# Mutating a minibinder against a flavodoxin-like protein

The target is a bacterial flavodoxin-like domain-containing protein. Its site combines a largely hydrophobic helix with neighbouring loops and several charged side chains.

Target sequence: MTQKVLVTYATRAGSTAEIAVAIGQTLTARGYKVEVKPVKQVASLAGYQAVILGSAIRMGNWLPEVVKFIEANQATLKSLPVALFTVHMLNADDDEANRVAREAYTARIRALLPEAPEVFFTGLMDFSRLSFLDRFIAKMVKAVEADQRDWEAIKHWAEAVSIG

Starting binder, 90 residues in three helices: GEEEKERIKKNQAEIKKLAKELDAQFKELIARLEKELKKLKAQGKSKENLKRRQETKWALEDAQEDYPMFKVIAKNLLANPGFPEIVREM

Predicted starting complex, target first:
Amino acid sequence: MTQKVLVTYATRAGSTAEIAVAIGQTLTARGYKVEVKPVKQVASLAGYQAVILGSAIRMGNWLPEVVKFIEANQATLKSLPVALFTVHMLNADDDEANRVAREAYTARIRALLPEAPEVFFTGLMDFSRLSFLDRFIAKMVKAVEADQRDWEAIKHWAEAVSIG
Amino acid sequence: GEEEKERIKKNQAEIKKLAKELDAQFKELIARLEKELKKLKAQGKSKENLKRRQETKWALEDAQEDYPMFKVIAKNLLANPGFPEIVREM
């Protein structure tokens, strides 16, 4: 029987959706039947044997719709294999201070799903994709455009992730 | 010092101007999306129409969530115009 896996996410600028698609393609190559869709399009978790769940970071937190999704489905998510991915631009370096800062992004998520492993991926800063709010924030903090996505790391993680 | 005071005044003026411009753009965007959704709902329910309704609805919801956040962030920045990073985790 082919295991059915949901890869679901929240995004504002689209980069997290693109990463979710790449994860889904890798899982399909591993032999899973994969659906990739935003959390707002997920009507039910019935029929999935595992869930890959991700979000962009905004103001230090996962996006609210995915937090609401976890809260509404917590019992089911705790009964399934779940892995988490976070897409961020800041605090990406491989030192202790940056690791602590990244872990702060997901403290609430880890409280809701304490058994789920998590991974952090760097994303894309592209001003043309930003909402008015995010562009305002980017201008105020003097953010610099950059594509920091590591597609090989994303594929490698998806090849190895244990989802049942 | 005097150099610090001048930098704070310049930052405050820049934030105020940008916030005023973006506030107007937010209101215009929300009004446009509301009008477009109303127009789409007055048309037939073709597959393309339903897709456009859903996309417009999501864009409107995002803007309606973002606008009050923008107002809070702008207010806080104007209260602390020398504050260099309001959101480092963007």
């Amino acid at each position: 029987m082919t295991q059915k896996v949901l890869v679901t996410y929240a995004t504002r600028a689209g980069s997290t959706a693109e990463i979710a698609v790449a994860i889904g393609q890798t899982l399909t190559a591993r032999g899973y039947k994969v659906e990739v869709k935003p959390v707002k399009q997920v009507a039910s978790l019935a029929g999935y044997q595992a869930v890959i769940l991700g979000s962009a970071i905004r103001m230090g937190n996962w996006l609210p719709e995915v937090v609401k999704f976890i809260e509404a489905n917590q019992a089911t998510l705790k009964s399934l294999p779940v892995a988490l991915f976070t897409v961020h631009m800041l605090n990406a370096d491989d030192d202790e201070a940056n690791r602590v800062a990244r872990e702060a992004y997901t403290a609430r998520i880890r409280a809701l799903l304490p058994e789920a492993p998590e991974v952090f991926f760097t994303g894309l800063m592209d001003f043309s994709r930003l909402s008015f709010l995010d562009r305002f924030i980017a201008k105020m903090v003097k953010a610099v455009e950059a594509d920091q996505r590591d597609w090989e790391a994303i594929k490698h993680w998806a090849e190895a992730v244990s989802i049942g | 010092g005097e150099e610090e005071k001048e930098r704070i005044k310049k930052n405050q003026a820049e934030i105020k101007k940008l916030a005023k411009e973006l506030d107007a753009q937010f209101k215009e965007l929300i009004a446009r999306l509301e009008k477009e959704l109303k127009k789409l709902k007055a048309q037939g329910k073709s597959k393309e129409n339903l897709k456009r309704r859903q996309e417009t609805k999501w864009a409107l919801e995002d803007a309606q969530e973002d606008y009050p956040m923008f107002k809070v962030i702008a207010k806080n920045l104007l209260a602390n115009p020398g504050f260099p990073e309001i959101v480092r985790e963007m």

All structures and outcomes described here come from computation, not measurement. Each trial modifies the parent sequence, meaning the best design so far.

## Trial 1: L22T

Binder L22, in helix 1, touches target F136. What does threonine do here?

Prediction: The modelled interface improves, and L22T is kept. T22 reaches both target F132 and F136, while binder L18 gains target M140. A smaller side chain may let the helices settle together.

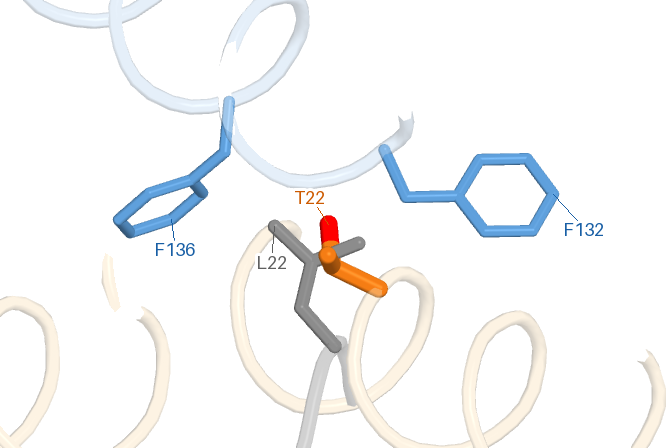
L22T beside target F132 and F136, with the old side chain gray, the new one orange and target residues blue. Only one of the repeated predictions is pictured each time, with dashes for its possible hydrogen bonds; some don't hold up in repeat predictions, and the text doesn't count them.

## Trial 2: I15L/D66W

Binder I15 contacts target M140, while D66, in binder helix 2, touches target L133 and forms a salt bridge with R58. How do leucine and tryptophan fare?

Prediction: The pair is expected to hurt badly and is dropped. No reliable pose emerges. Tryptophan may crowd the site, though neither mutation is tested alone.

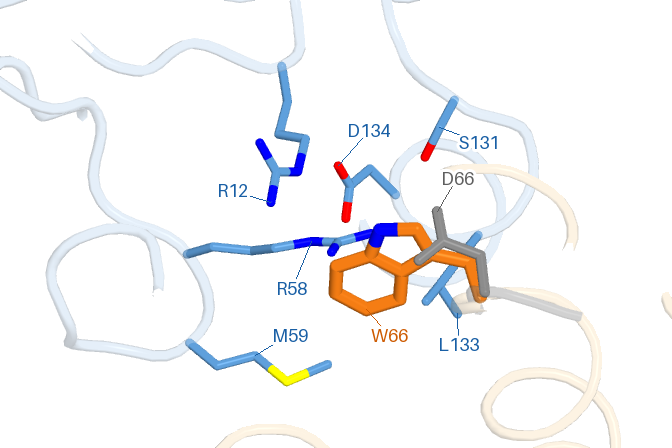
D66W laid onto the parent's pose, with target R58, S131 and L133.

## Trial 3: F70A

Binder F70, in helix 2, rests against target F136. What happens with alanine?

Prediction: Predicted binding is far weaker, so the parent sequence stands. The binder finds no convincing placement, suggesting that this version depends on the ring's hydrophobic contact.

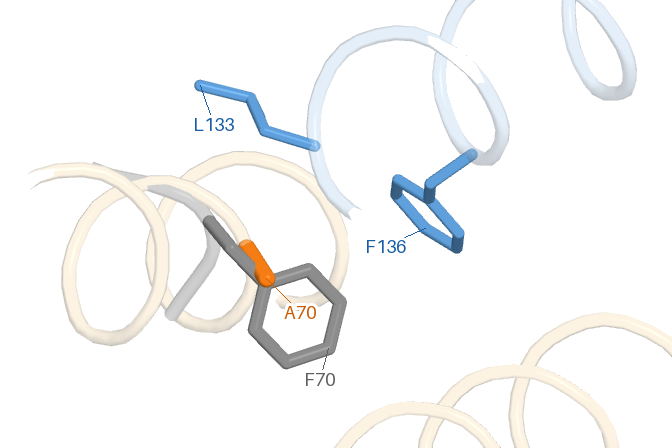
F70A laid onto the parent's pose, near target L133 and F136.

## Trial 4: M69G/A74T

In binder helix 2, M69 meets target L133 and A74 meets target F136. What follows from glycine and threonine?

Prediction: The modelled interface deteriorates sharply, and neither is kept. G69 has no lasting target contact, and T74 only grazes F136. Lost packing and poorer helix formation could both contribute.

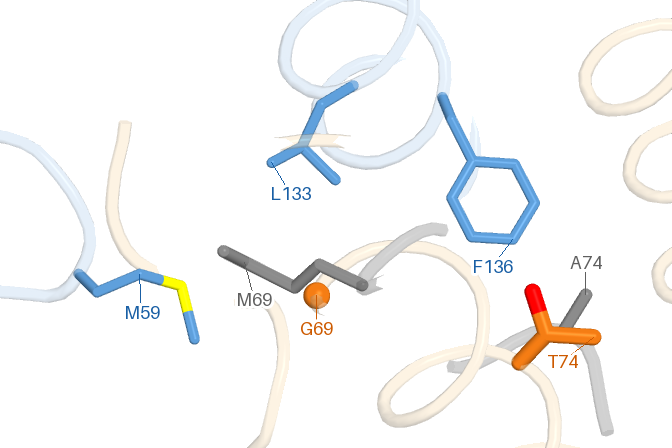
M69G/A74T with target M59, L133 and F136.

## Trial 5: F70I

How does isoleucine compare with binder F70 against target F136?

Prediction: Predicted binding is weaker, and F70 stays. I70 still touches F136 and binder I73 joins it, but binder A74 and L77 lose that contact. The branched side chain probably disturbs nearby packing.

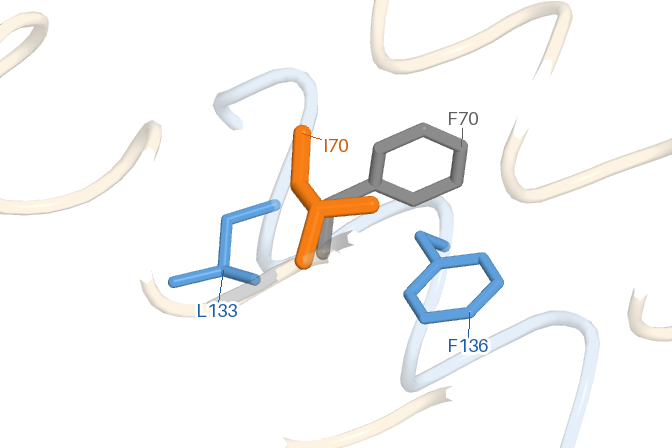
F70I beside target L133 and F136.

## Trial 6: I15M/D66S

Binder I15 touches target M140, and binder D66 engages target R58 and L133. What if they become methionine and serine?

Prediction: Predicted binding is about unchanged, and the parent sequence stands. The M140 and L133 contacts persist without the salt bridge. Binder I73 and V87 gain target M140 as binder L18 loses it, so gains may offset losses.

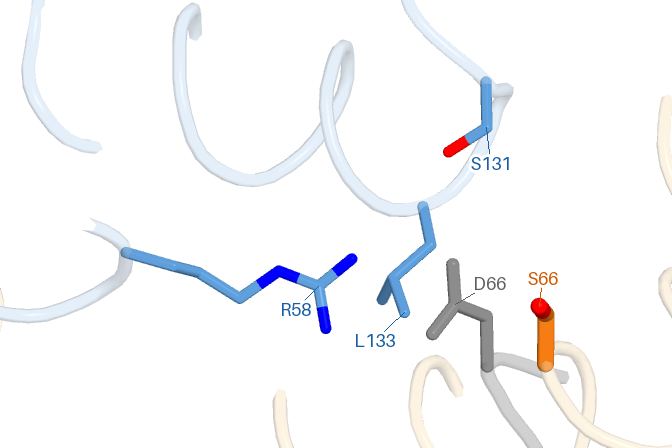
D66S with target R58, S131 and L133.

## Trial 7: F26L

Binder F26, in helix 1, lies against target F132 and L133. What does leucine change?

Prediction: The mutation is expected to help and joins the parent sequence. L26 touches only F132, while binder F70 picks up L133, perhaps because the smaller residue leaves room.

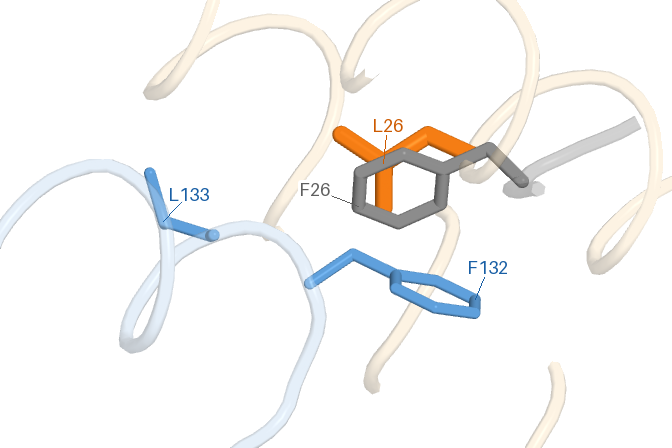
F26L beside target F132 and L133.

## Trial 8: M90I

The binder's last residue, M90, contacts target M125, L130, D134 and I137. How does isoleucine fare?

Prediction: The modelled interface holds level, and M90 stays. I90 trades target L130 for A138, apparently an even hydrophobic exchange in this pose.

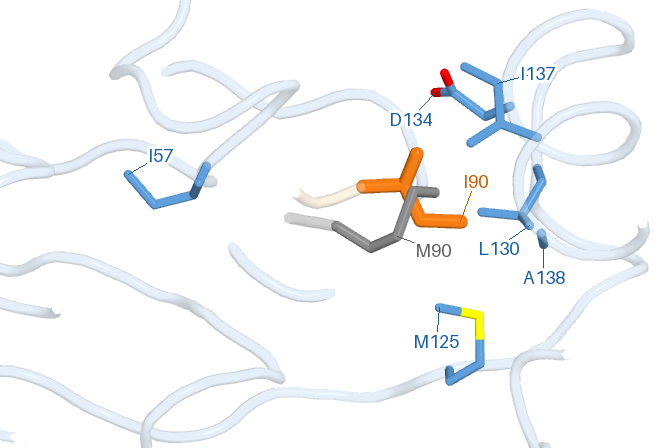
M90I among target M125, L130, D134, I137 and A138.

## Trial 9: L18A/Q25N

In binder helix 1, L18 touches target F136, K139 and M140, and Q25 touches target F132. What does shortening both do?

Prediction: Predicted binding hardly moves, and neither is adopted. A18 retains only F136, N25 retains F132, and binder F70 loses target L133. The lost contacts seem dispensable here.

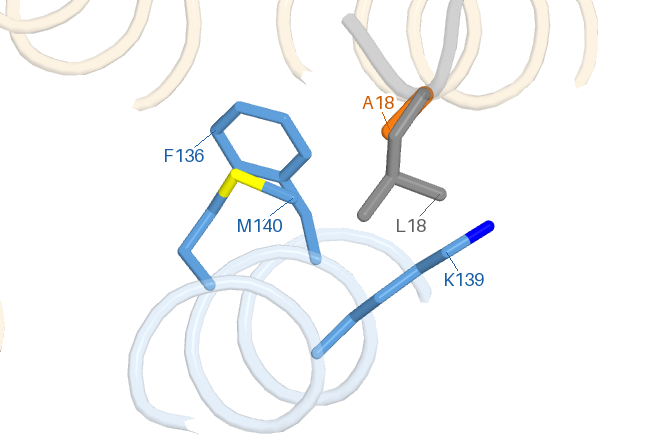
L18A with target F136, K139 and M140.

## Trial 10: D66Q/M90K

Binder D66 pairs with target R58, and binder M90 occupies the patch around target I137. What about glutamine and lysine?

Prediction: Predicted binding is much weaker, and both are discarded. Q66 hydrogen-bonds to target S131 and the L133 backbone but lacks the salt bridge, while K90 makes no stable contact. Since serine is tolerated at 66 in trial 6, lysine's charge near a hydrophobic patch is a plausible, unproven cause.

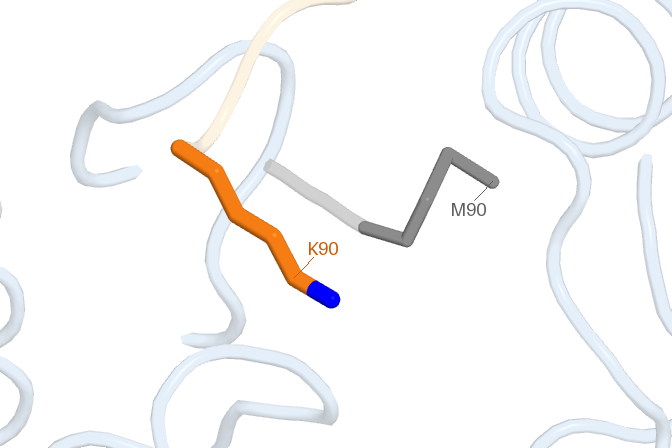
M90K with the old binder laid onto the new pose and no target residue close enough to draw.

## Trial 11: F70A/E89R

Binder F70 touches target L133 and F136, while E89, in binder helix 3, touches target I57 and Y105. What do alanine and arginine do together?

Prediction: The modelled interface improves, and both carry forward. A70 only brushes its former partners, R89 makes a backbone hydrogen bond with Y105, and binder D62 and E65 gain salt bridges to target R12. A shift in pose may explain the contrast with trial 3, but F26L is also present now, so E89R cannot take sole credit.

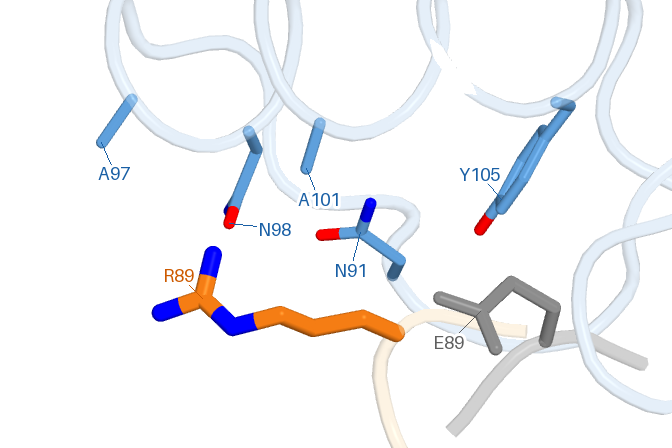
E89R near target N91 and Y105, with the old binder laid onto the new pose.

## Trial 12: M90F

Binder M90 now sits against target loop residues M59 and G60. How does phenylalanine compare?

Prediction: It is expected to hurt and is dropped. F90 touches target I137 instead, and both salt bridges to target R12 disappear. The rigid ring may fit the loop poorly.

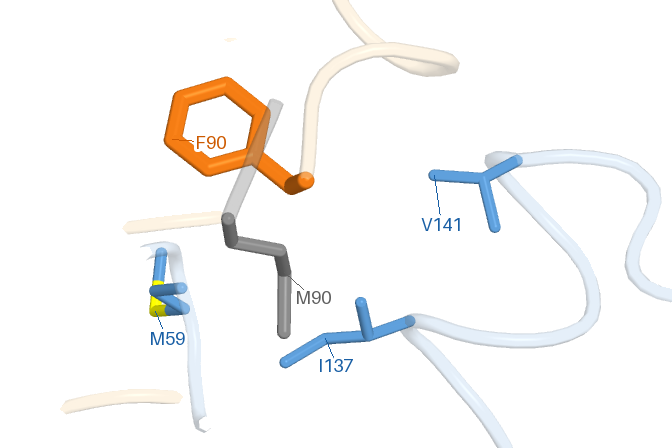
M90F near target M59, I137 and V141, with the old binder laid onto the new pose.

## Trial 13: M90I

With binder M90 against target M59 and G60, what does isoleucine do in this parent sequence?

Prediction: The modelled interface deteriorates, so methionine remains. I90 contacts target M59 and I137, binder D62 loses its salt bridge, and binder A74 and L77 leave target F136. Unlike the surroundings in trial 8, this spot may need methionine's flexibility.

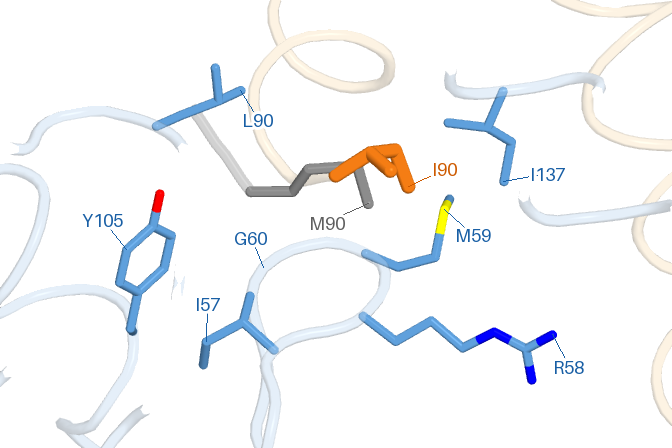
M90I among target M59, G60, Y105 and I137.

## Trial 14: A70V/L77I

In binder helix 2, A70 skims target L133 and F136, and L77 contacts target F136 and M140. What comes of valine and isoleucine?

Prediction: Predicted binding stays similar, and the parent sequence is retained. V70 remains marginal and I77 keeps only M140, suggesting that position 77 need not reach F136.

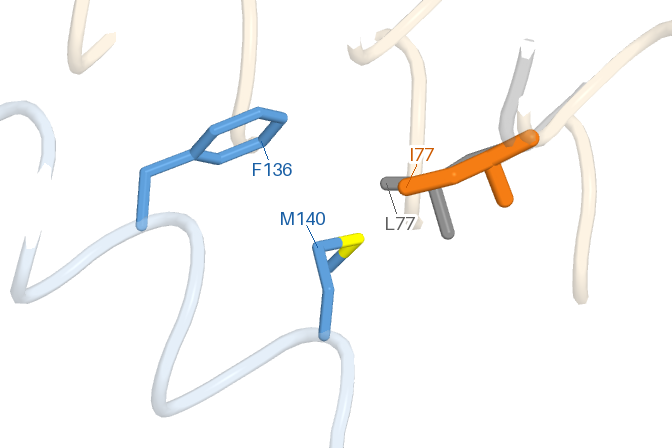
L77I beside target F136 and M140.

## Trial 15: D66Y/P84V

Binder D66 engages target R58 and L133, while P84, in binder helix 3, lightly touches target M140 and V141. How do tyrosine and valine fare?

Prediction: The pair is expected to hurt severely and is rejected. Without a dependable pose, contacts cannot explain why. A bulky residue at 66 echoes trial 2, but losing proline could also matter.

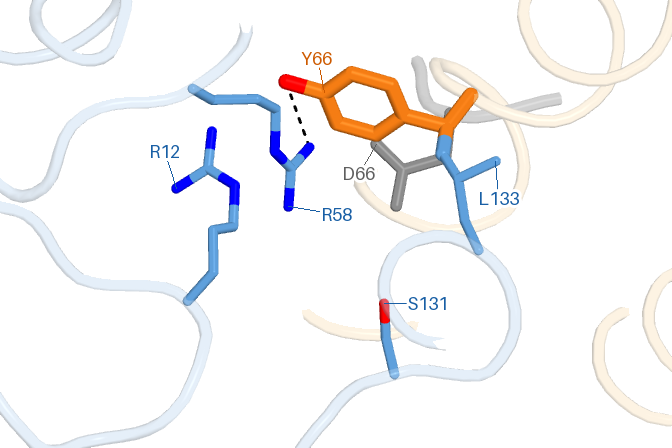
D66Y with target R12, R58, S131 and L133.

## Trial 16: D62Y/L77A

In binder helix 2, D62 forms a salt bridge with target R12, and L77 contacts target F136 and M140. What happens with tyrosine and alanine?

Prediction: Predicted binding is stronger, and both are kept. Y62 lies against target R12 and K40 and hydrogen-bonds to target E65. A77 scarcely reaches target M140, but binder I73 and F83 now contact it. Together these gains may outweigh losing the salt bridge and binder R89's bond to target Y105.

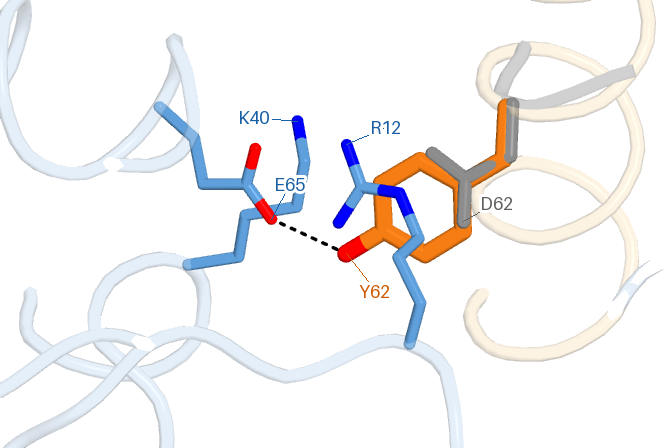
D62Y with target R12, K40 and E65.

## What this target wants from a binder

The best design is L22T/F26L/D62Y/F70A/L77A/E89R, with predicted binding far stronger than at the start.

Final sequence: GEEEKERIKKNQAEIKKLAKETDAQLKELIARLEKELKKLKAQGKSKENLKRRQETKWALEYAQEDYPMAKVIAKNALANPGFPEIVRRM

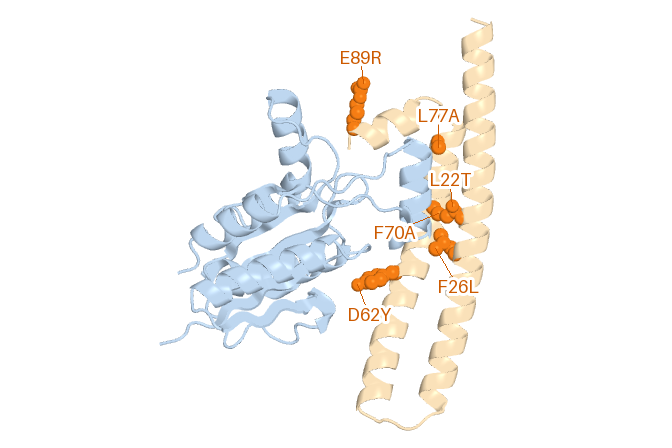
The final complex, with the target pale blue, the binder pale orange and mutated side chains as orange spheres.

The predictions favor mostly hydrophobic cover over target F132, L133, F136, I137 and M140, supplied by binder residues including I15, M69, I73, A74, F83 and V87. Modest size suits several positions: threonine at 22, leucine at 26, and alanines at 70 and 77 alongside their partner mutations.

Around that core, they favor acidic binder E61, E65 and D66 facing target K40, R12 and R58 respectively, although the last bridge appears replaceable. Binder Y62 adds packing and a hydrogen bond, while binder R89 and flexible M90 make backbone hydrogen bonds with target N91 and Y105.

They disfavor ring-bearing or branched replacements for binder M90 once it sits by target M59, and removing the F70 ring alone from the early parent sequence. M69G/A74T, D66Q/M90K and aromatics at binder position 66 are also expected to hurt, though that evidence comes only from paired mutations.